Reading mutations in a minibinder against a Sphingomonas response regulator

The target is a response regulator receiver domain-containing protein from Sphingomonas.

Target sequence: MTNRVLLVEDEPLIAMMLEDFLDVLDRQCAGTADCVETALPLVEAGGFDCAILDVNLRGGEKSWPIAAALAERQVPFVFATGGADDMIAEEFRGRPILQKPFTLDGVEKALDALA

Starting minibinder sequence: RRMRLERRLRKFQRARVEHQADYDRLLAALGPHHPKTRMGLLRVDMLNLVIPVTKDLIAKVSQ

Here is the predicted structure of the unmutated complex.
């Protein structure tokens, strides 16, 4: 089950919206991070079953190091993208994609597909 | 769950009023292309996004 979800999102209002989605879906927000520097310690600490991972983070930073850390630990995750076909790094092609703007149904389906 | 979402909605609505006023002031003082004005608009745009979503969540959990 993908009940405990790590959120990596650099916009605080969107992160709060996602926390509300998780609550309505009876899932748990296991933590939030807004950049690679804060996300990597959370990934190393564990305590979650999956992650929603924004492709673009603070300052134009890509989330690829976070994705690599999650993949190394065999934690499933979905990328969140802003709508265009962002170039997903070759090593992560095939990972599920959740397009912004988020909907409750879209988030539910993405998380269910990770189980 | 509904009470928490309703508190969140009121918080967002108050923030929207405050950030709209800030944006209007920045726009008048600095023009539309100044970085502070653009940041102010971004904050307003984000609130315009999350408020309808929060209202939809409240409706869903109230059924």

All structures and outcomes here come from computation, and none was measured in an experiment.

1. Is R1->L, in the loop at the start of the binder, a mutation I'd regret ordering? Not really; predicted binding is about the same. Arginine forms salt bridges with the target's D23 and D26, hydrogen-bonds to the D23 backbone and rests against V24. Leucine gives up the polar links but still touches D23 and V24, which suggests that those links add little. The starting sequence remains the working design.

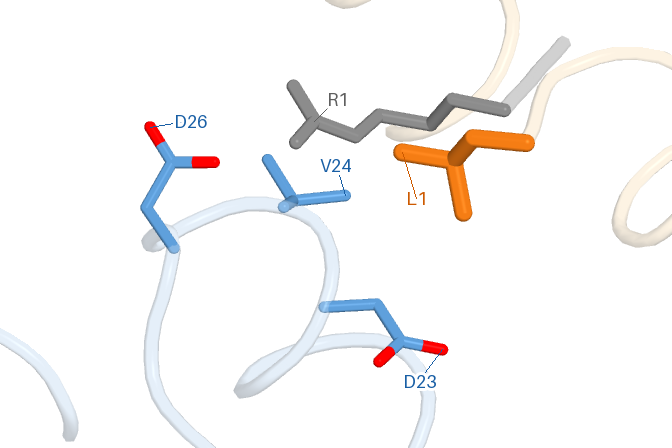
R1->L beside target D23, V24 and D26, with the old side chain in gray, the new one in orange and target residues in blue. Throughout, dashed lines are the polar contacts of just the one model drawn; the text goes by what most predictions agree on, which may be fewer bonds.

2. Is V53->Y, in the binder's second helix, favourable or unfavourable? Unfavourable, by prediction. Valine sits against the target's M17 and F21, a hydrophobic patch on a helix. With tyrosine, the binder cannot be placed reliably, so there are no new contacts to trust. A large ring with a polar tip probably does not fit the space that valine fills.

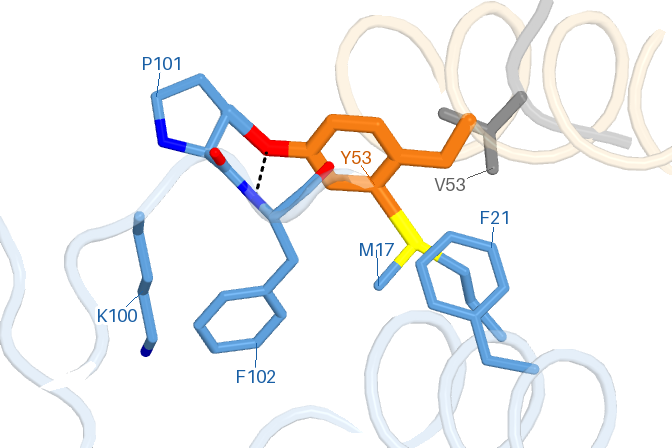
V53->Y with target M17, F21, K100, P101 and F102.

3. Does M46->A, in the second helix, make this a weaker binder? No, it is predicted to be a far stronger one. Methionine lies against the target's E11 and I14, whereas alanine meets E11 and L13. The long side chain may have been in the way, and alanine, which also suits a helix well, may let the surfaces settle together. M46->A joins the working design.

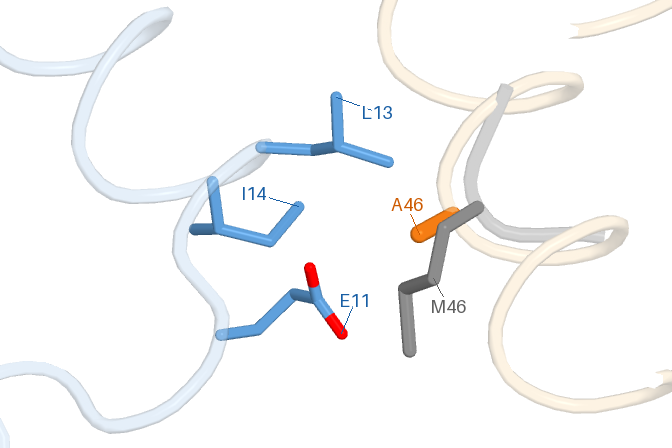
M46->A with target E11, L13 and I14.

4. Should R4->H, in the binder's first helix, be avoided? Yes, predicted binding drops sharply. Arginine makes a salt bridge with target D23, while the shorter, mostly uncharged histidine finds no lasting partner. The binder shifts: its F12 and A46 now touch target M17 and its A15 reaches target L13, but its R1 loses hold of target V24, D26 and the D23 backbone. R4 seems to keep this end of the binder in register.

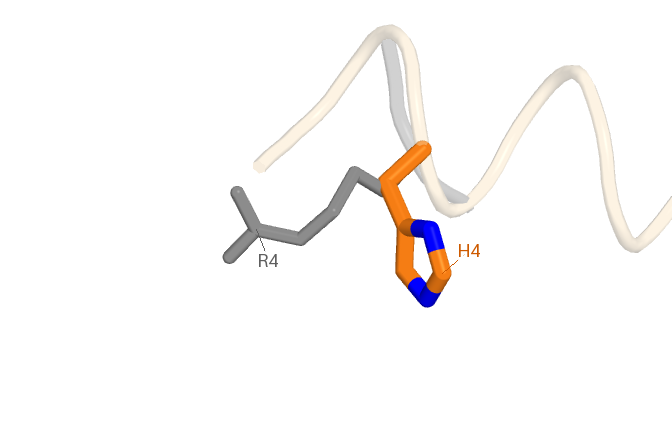
R4->H, with the old binder laid onto the new pose and no target residue near enough to draw.

5. Would I regret ordering R8->W, in the first helix? Probably; computed binding gets far worse. Arginine lies along the target's M16 and pairs its charge with D20, serving a hydrophobic neighbour and an acidic one at once. The tryptophan variant has no dependable modelled position on the target. Loss of the charge and the bulk of the rigid ring are both plausible causes.

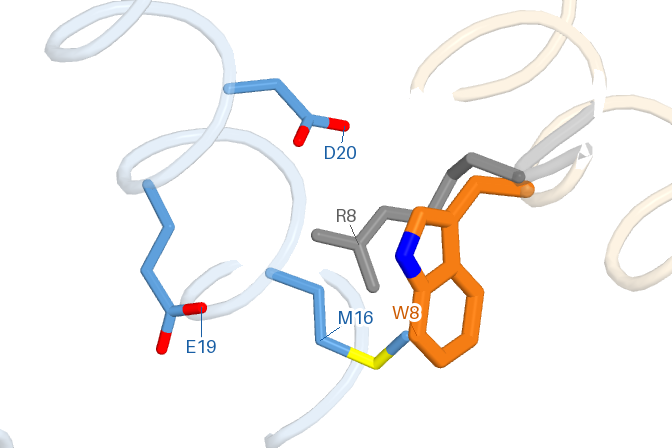
R8->W, with the variant laid onto the earlier design's pose beside target M16, E19 and D20.

6. Does V50->L, in the second helix, count as favourable or unfavourable? Strongly unfavourable, according to the prediction. Valine nestles against the target's L13 and M17, and with leucine the arrangement of the complex becomes uncertain. Both side chains are hydrophobic, so the likely problem is shape: leucine is longer and branches farther from the backbone.

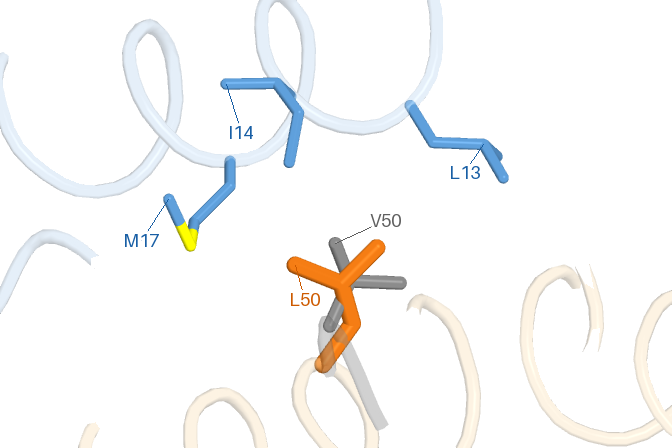
V50->L with target L13, I14 and M17.

7. Does L49->F, in the second helix, weaken the binder's hold on the target? No, it is expected to strengthen it. Leucine only grazes the target's I14 and P101. Phenylalanine makes fuller contact with both and also reaches M17. Its flat, nonpolar ring appears to fill a space between the target's helix and the loop carrying P101. The working design now has M46->A and L49->F.

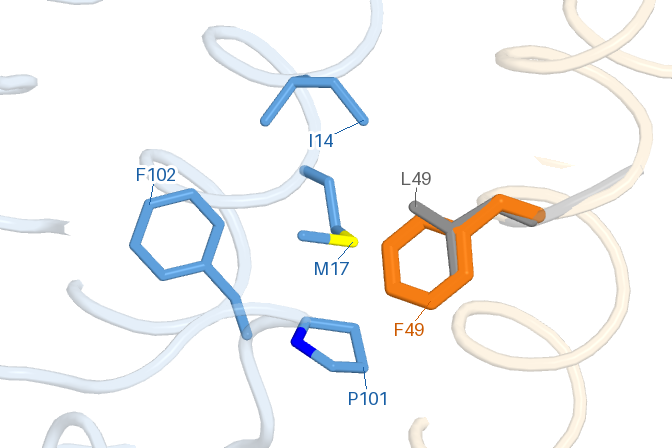
L49->F with target I14, M17, P101 and F102.

8. Is L5->P, in the first helix, a mutation to avoid? Yes, modelled binding falls steeply. Leucine leans on target D20, and the proline variant yields no trustworthy complex. Proline lacks the backbone NH needed for helical hydrogen bonding, so it probably distorts the stretch that presents the binder's R4 and R8, besides removing the leucine.

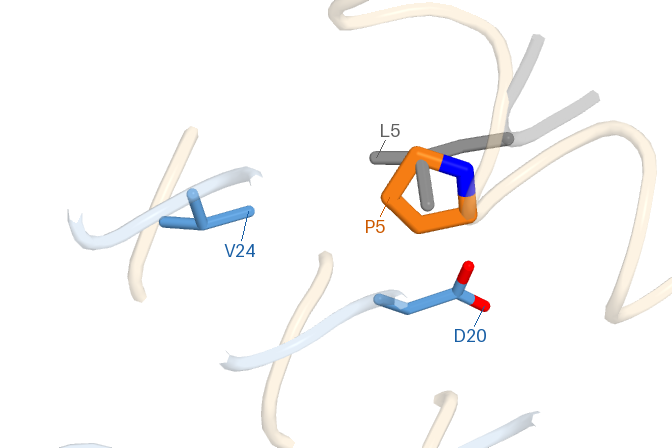
L5->P with target D20 and V24.

9. Would ordering L42->R, in the second helix, be a cause for regret? Not really; predicted binding hardly moves. Neither leucine nor arginine keeps up a contact with the target here, which probably explains why so large a change in chemistry is tolerated. The working design keeps L42.

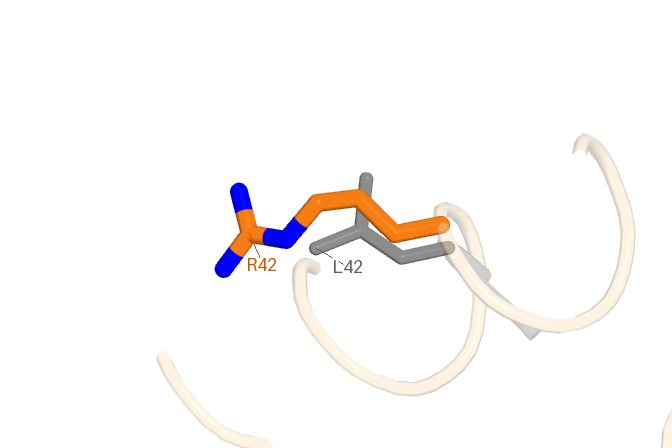
L42->R, with no target residue near enough to draw.

10. Is L57->Q, late in the second helix, favourable or unfavourable for binding? Very unfavourable, as computed. Leucine fits against the target's D20, F21 and L104. Glutamine holds on to no target residue, and the binder adopts a different pose. A polar amide is a poor partner for F21 and L104, so the mutation likely removes a hydrophobic anchor.

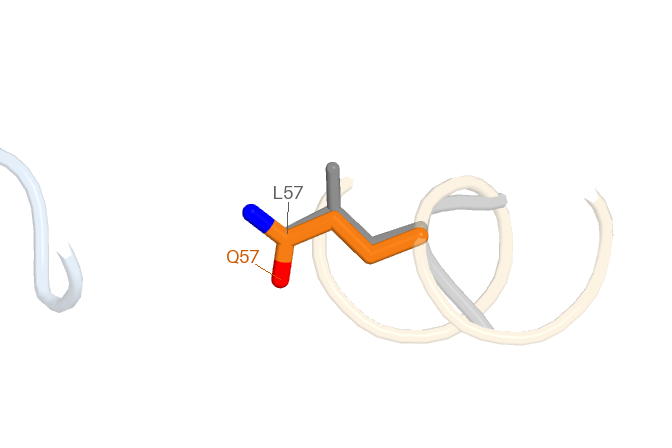
L57->Q, with the old binder laid onto the new pose and no target residue within drawing range.

11. Does A46->E, in the second helix, give a weaker binder? Yes, a far weaker one in the prediction. Glutamate touches the target's E11 and L13, as alanine does, but it brings a negative charge close to that of E11. Binder R8 also loses its close fit with target D20, as does binder R43 with target L13. Repulsion is a likely cause, and the earlier comparison with methionine suggests that length counts against it too.

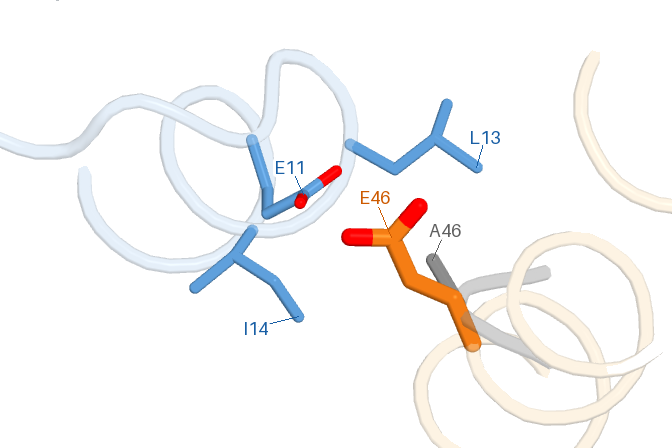
A46->E with target E11, L13 and I14.

12. Should I steer clear of R1->M, in the binder's opening loop? Not necessarily; it is predicted to be roughly neutral. Like leucine, methionine touches the target's D23 and V24 but lacks arginine's salt bridges to D23 and D26 and its backbone hydrogen bond. Polar links at a chain end may be too mobile or exposed to matter much. R1 stays in the working design.

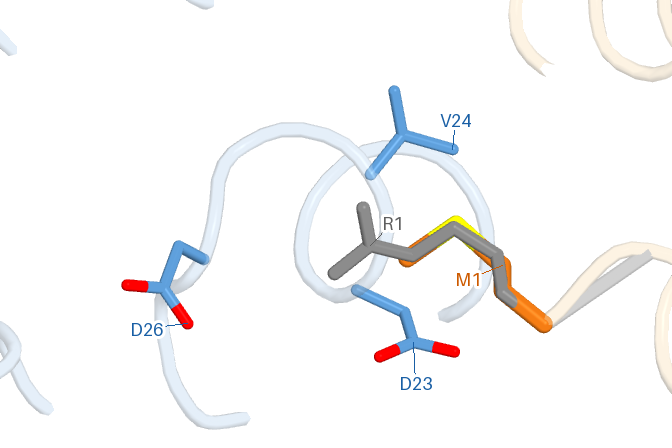
R1->M with target D23, V24 and D26.

13. Is F49->W, in the second helix, a favourable or an unfavourable mutation? The prediction is strongly unfavourable. Tryptophan keeps phenylalanine's contacts with the target's I14, M17 and P101, adds K100 and F102, and hydrogen-bonds to the F102 backbone. Meanwhile, binder A46 loses touch with target L13. These contacts do not readily explain so large a drop, although the bigger ring may nudge the helix out of its seat.

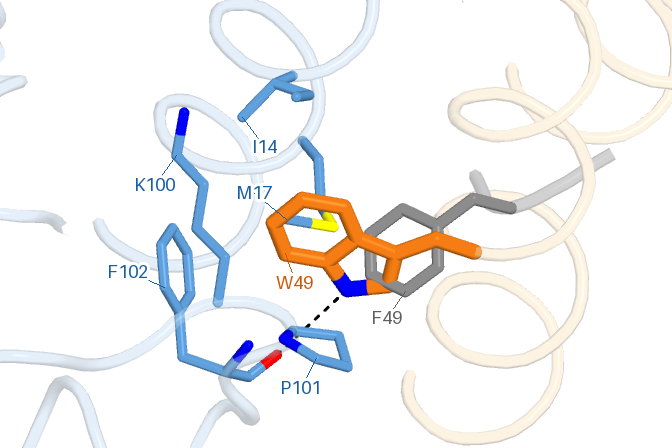
F49->W with target I14, M17, K100, P101 and F102.

14. Does V61->L, near the end of the second helix, make binding weaker? Yes, it is computed to be weaker. Valine touches target V24, while leucine, despite its greater reach, makes no consistent contact with the target. As at binder position 50, valine's compact shape seems to matter more than extra hydrophobic bulk.

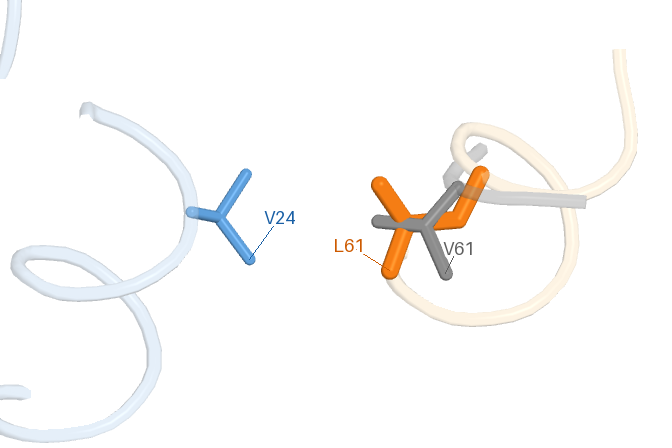
V61->L with target V24.

15. Should V50->E, in the second helix, be avoided? Yes, expected binding drops a long way. In the current working design, valine lies against the target's I14 and M17. With glutamate the binder sits differently, and the new side chain meets target F21 and L104 and hydrogen-bonds to the L104 backbone. The original site probably cannot take the charge or, judging by leucine, the added length.

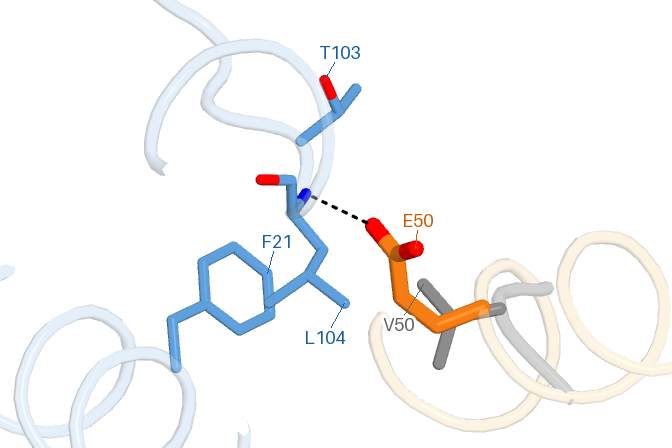
V50->E, with the old binder laid onto the new pose beside target F21, T103 and L104.

16. Is F49->Y, in the second helix, something I'd regret ordering? Probably; predicted binding gets worse, though less so than with tryptophan. Tyrosine retains the contacts with the target's I14, M17 and P101 and adds a hydrogen bond to the F102 backbone, so contacts alone do not account for the loss. The hydroxyl may crowd the site, or cost more to strip of water than the new bond repays.

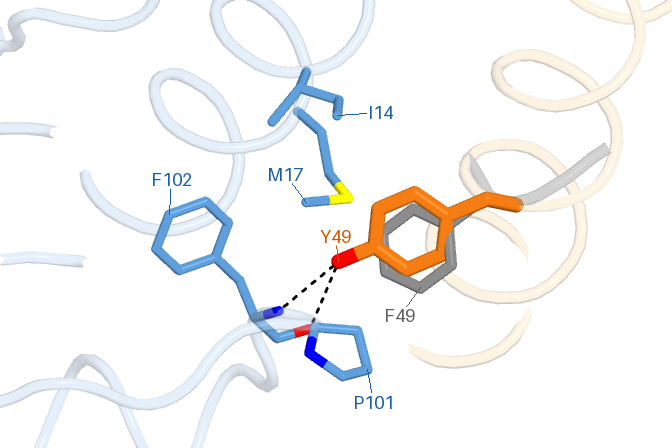
F49->Y with target I14, M17, P101 and F102.

17. Is K11->F, in the first helix, favourable or unfavourable? Favourable, by prediction. Lysine only brushes target M16, whereas phenylalanine settles against it. Aromatic rings pair well with methionine, and this one plausibly extends the hydrophobic surface that binder F12 already offers to target L13 and M16. K11->F is carried into the working design.

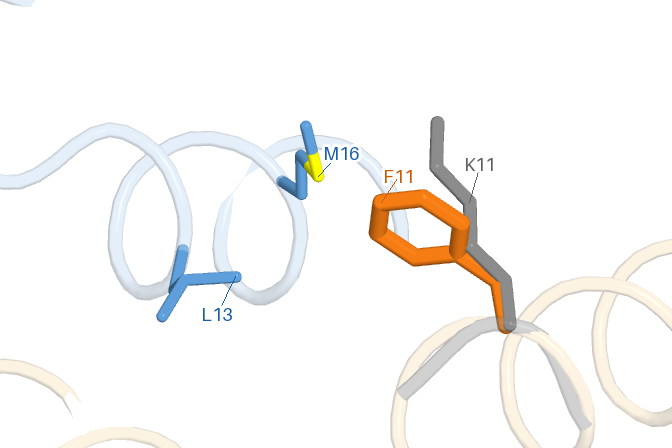
K11->F with target L13 and M16.

18. Does R8->K, in the first helix, make this a weaker binder? Yes, it is modelled as weaker. In the working design, arginine lies against the target's M16 and D20 and forms salt bridges with E19 and D20. Lysine preserves all of this except the bridge to E19. Positive charge alone therefore seems insufficient, with arginine's longer reach and broad tip better able to span the neighbouring acids. R8 stays.

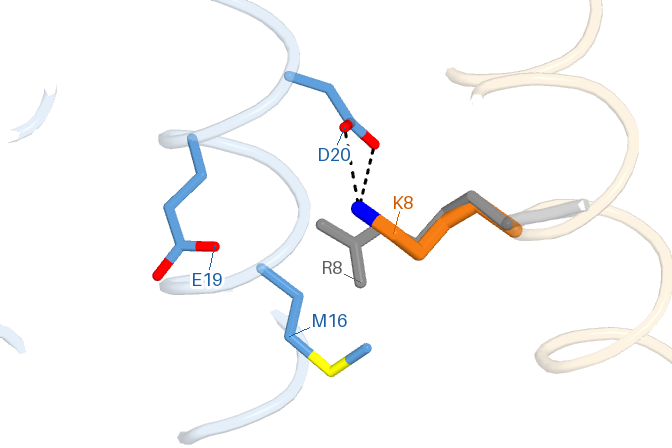
R8->K with target M16, E19 and D20.

The best design in this series carries K11->F, M46->A and L49->F. It is predicted to bind far better than the start, and its interface is modelled with confidence.

Final sequence: RRMRLERRLRFFQRARVEHQADYDRLLAALGPHHPKTRMGLLRVDALNFVIPVTKDLIAKVSQ

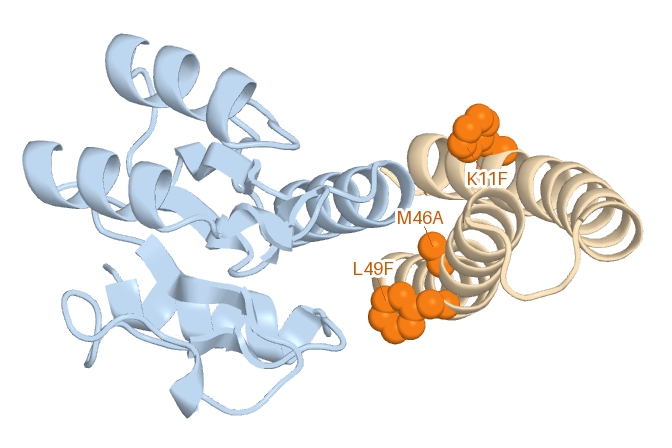
The whole final complex, with the target in pale blue, the binder in pale orange and the side chains that differ from the start as orange spheres.

What does this target want from a binder? The predictions favour a closely fitted nonpolar face over the target's L13, I14, M16, M17, F21, V24, P101 and L104. On the binder's second helix, that means a small alanine at 46, phenylalanine at 49, compact valines at 50, 53 and 61, and leucine at 57. On the first helix, they favour phenylalanine at 11 to cover target M16, leucine over proline at 5, and arginines at 4 and 8 to meet the target's acidic E19, D20 and D23. Binder positions 1 and 42 tolerate the replacements tried.

The predictions argue against enlarging the binder's valines, putting a polar side chain at 57, placing an acid at 46 or 50, or replacing R4 or R8. They also argue against going beyond phenylalanine at 49, where tyrosine and tryptophan each gain a hydrogen bond yet fare worse. Against this surface, a side chain's fit appears to matter more than its extra contacts.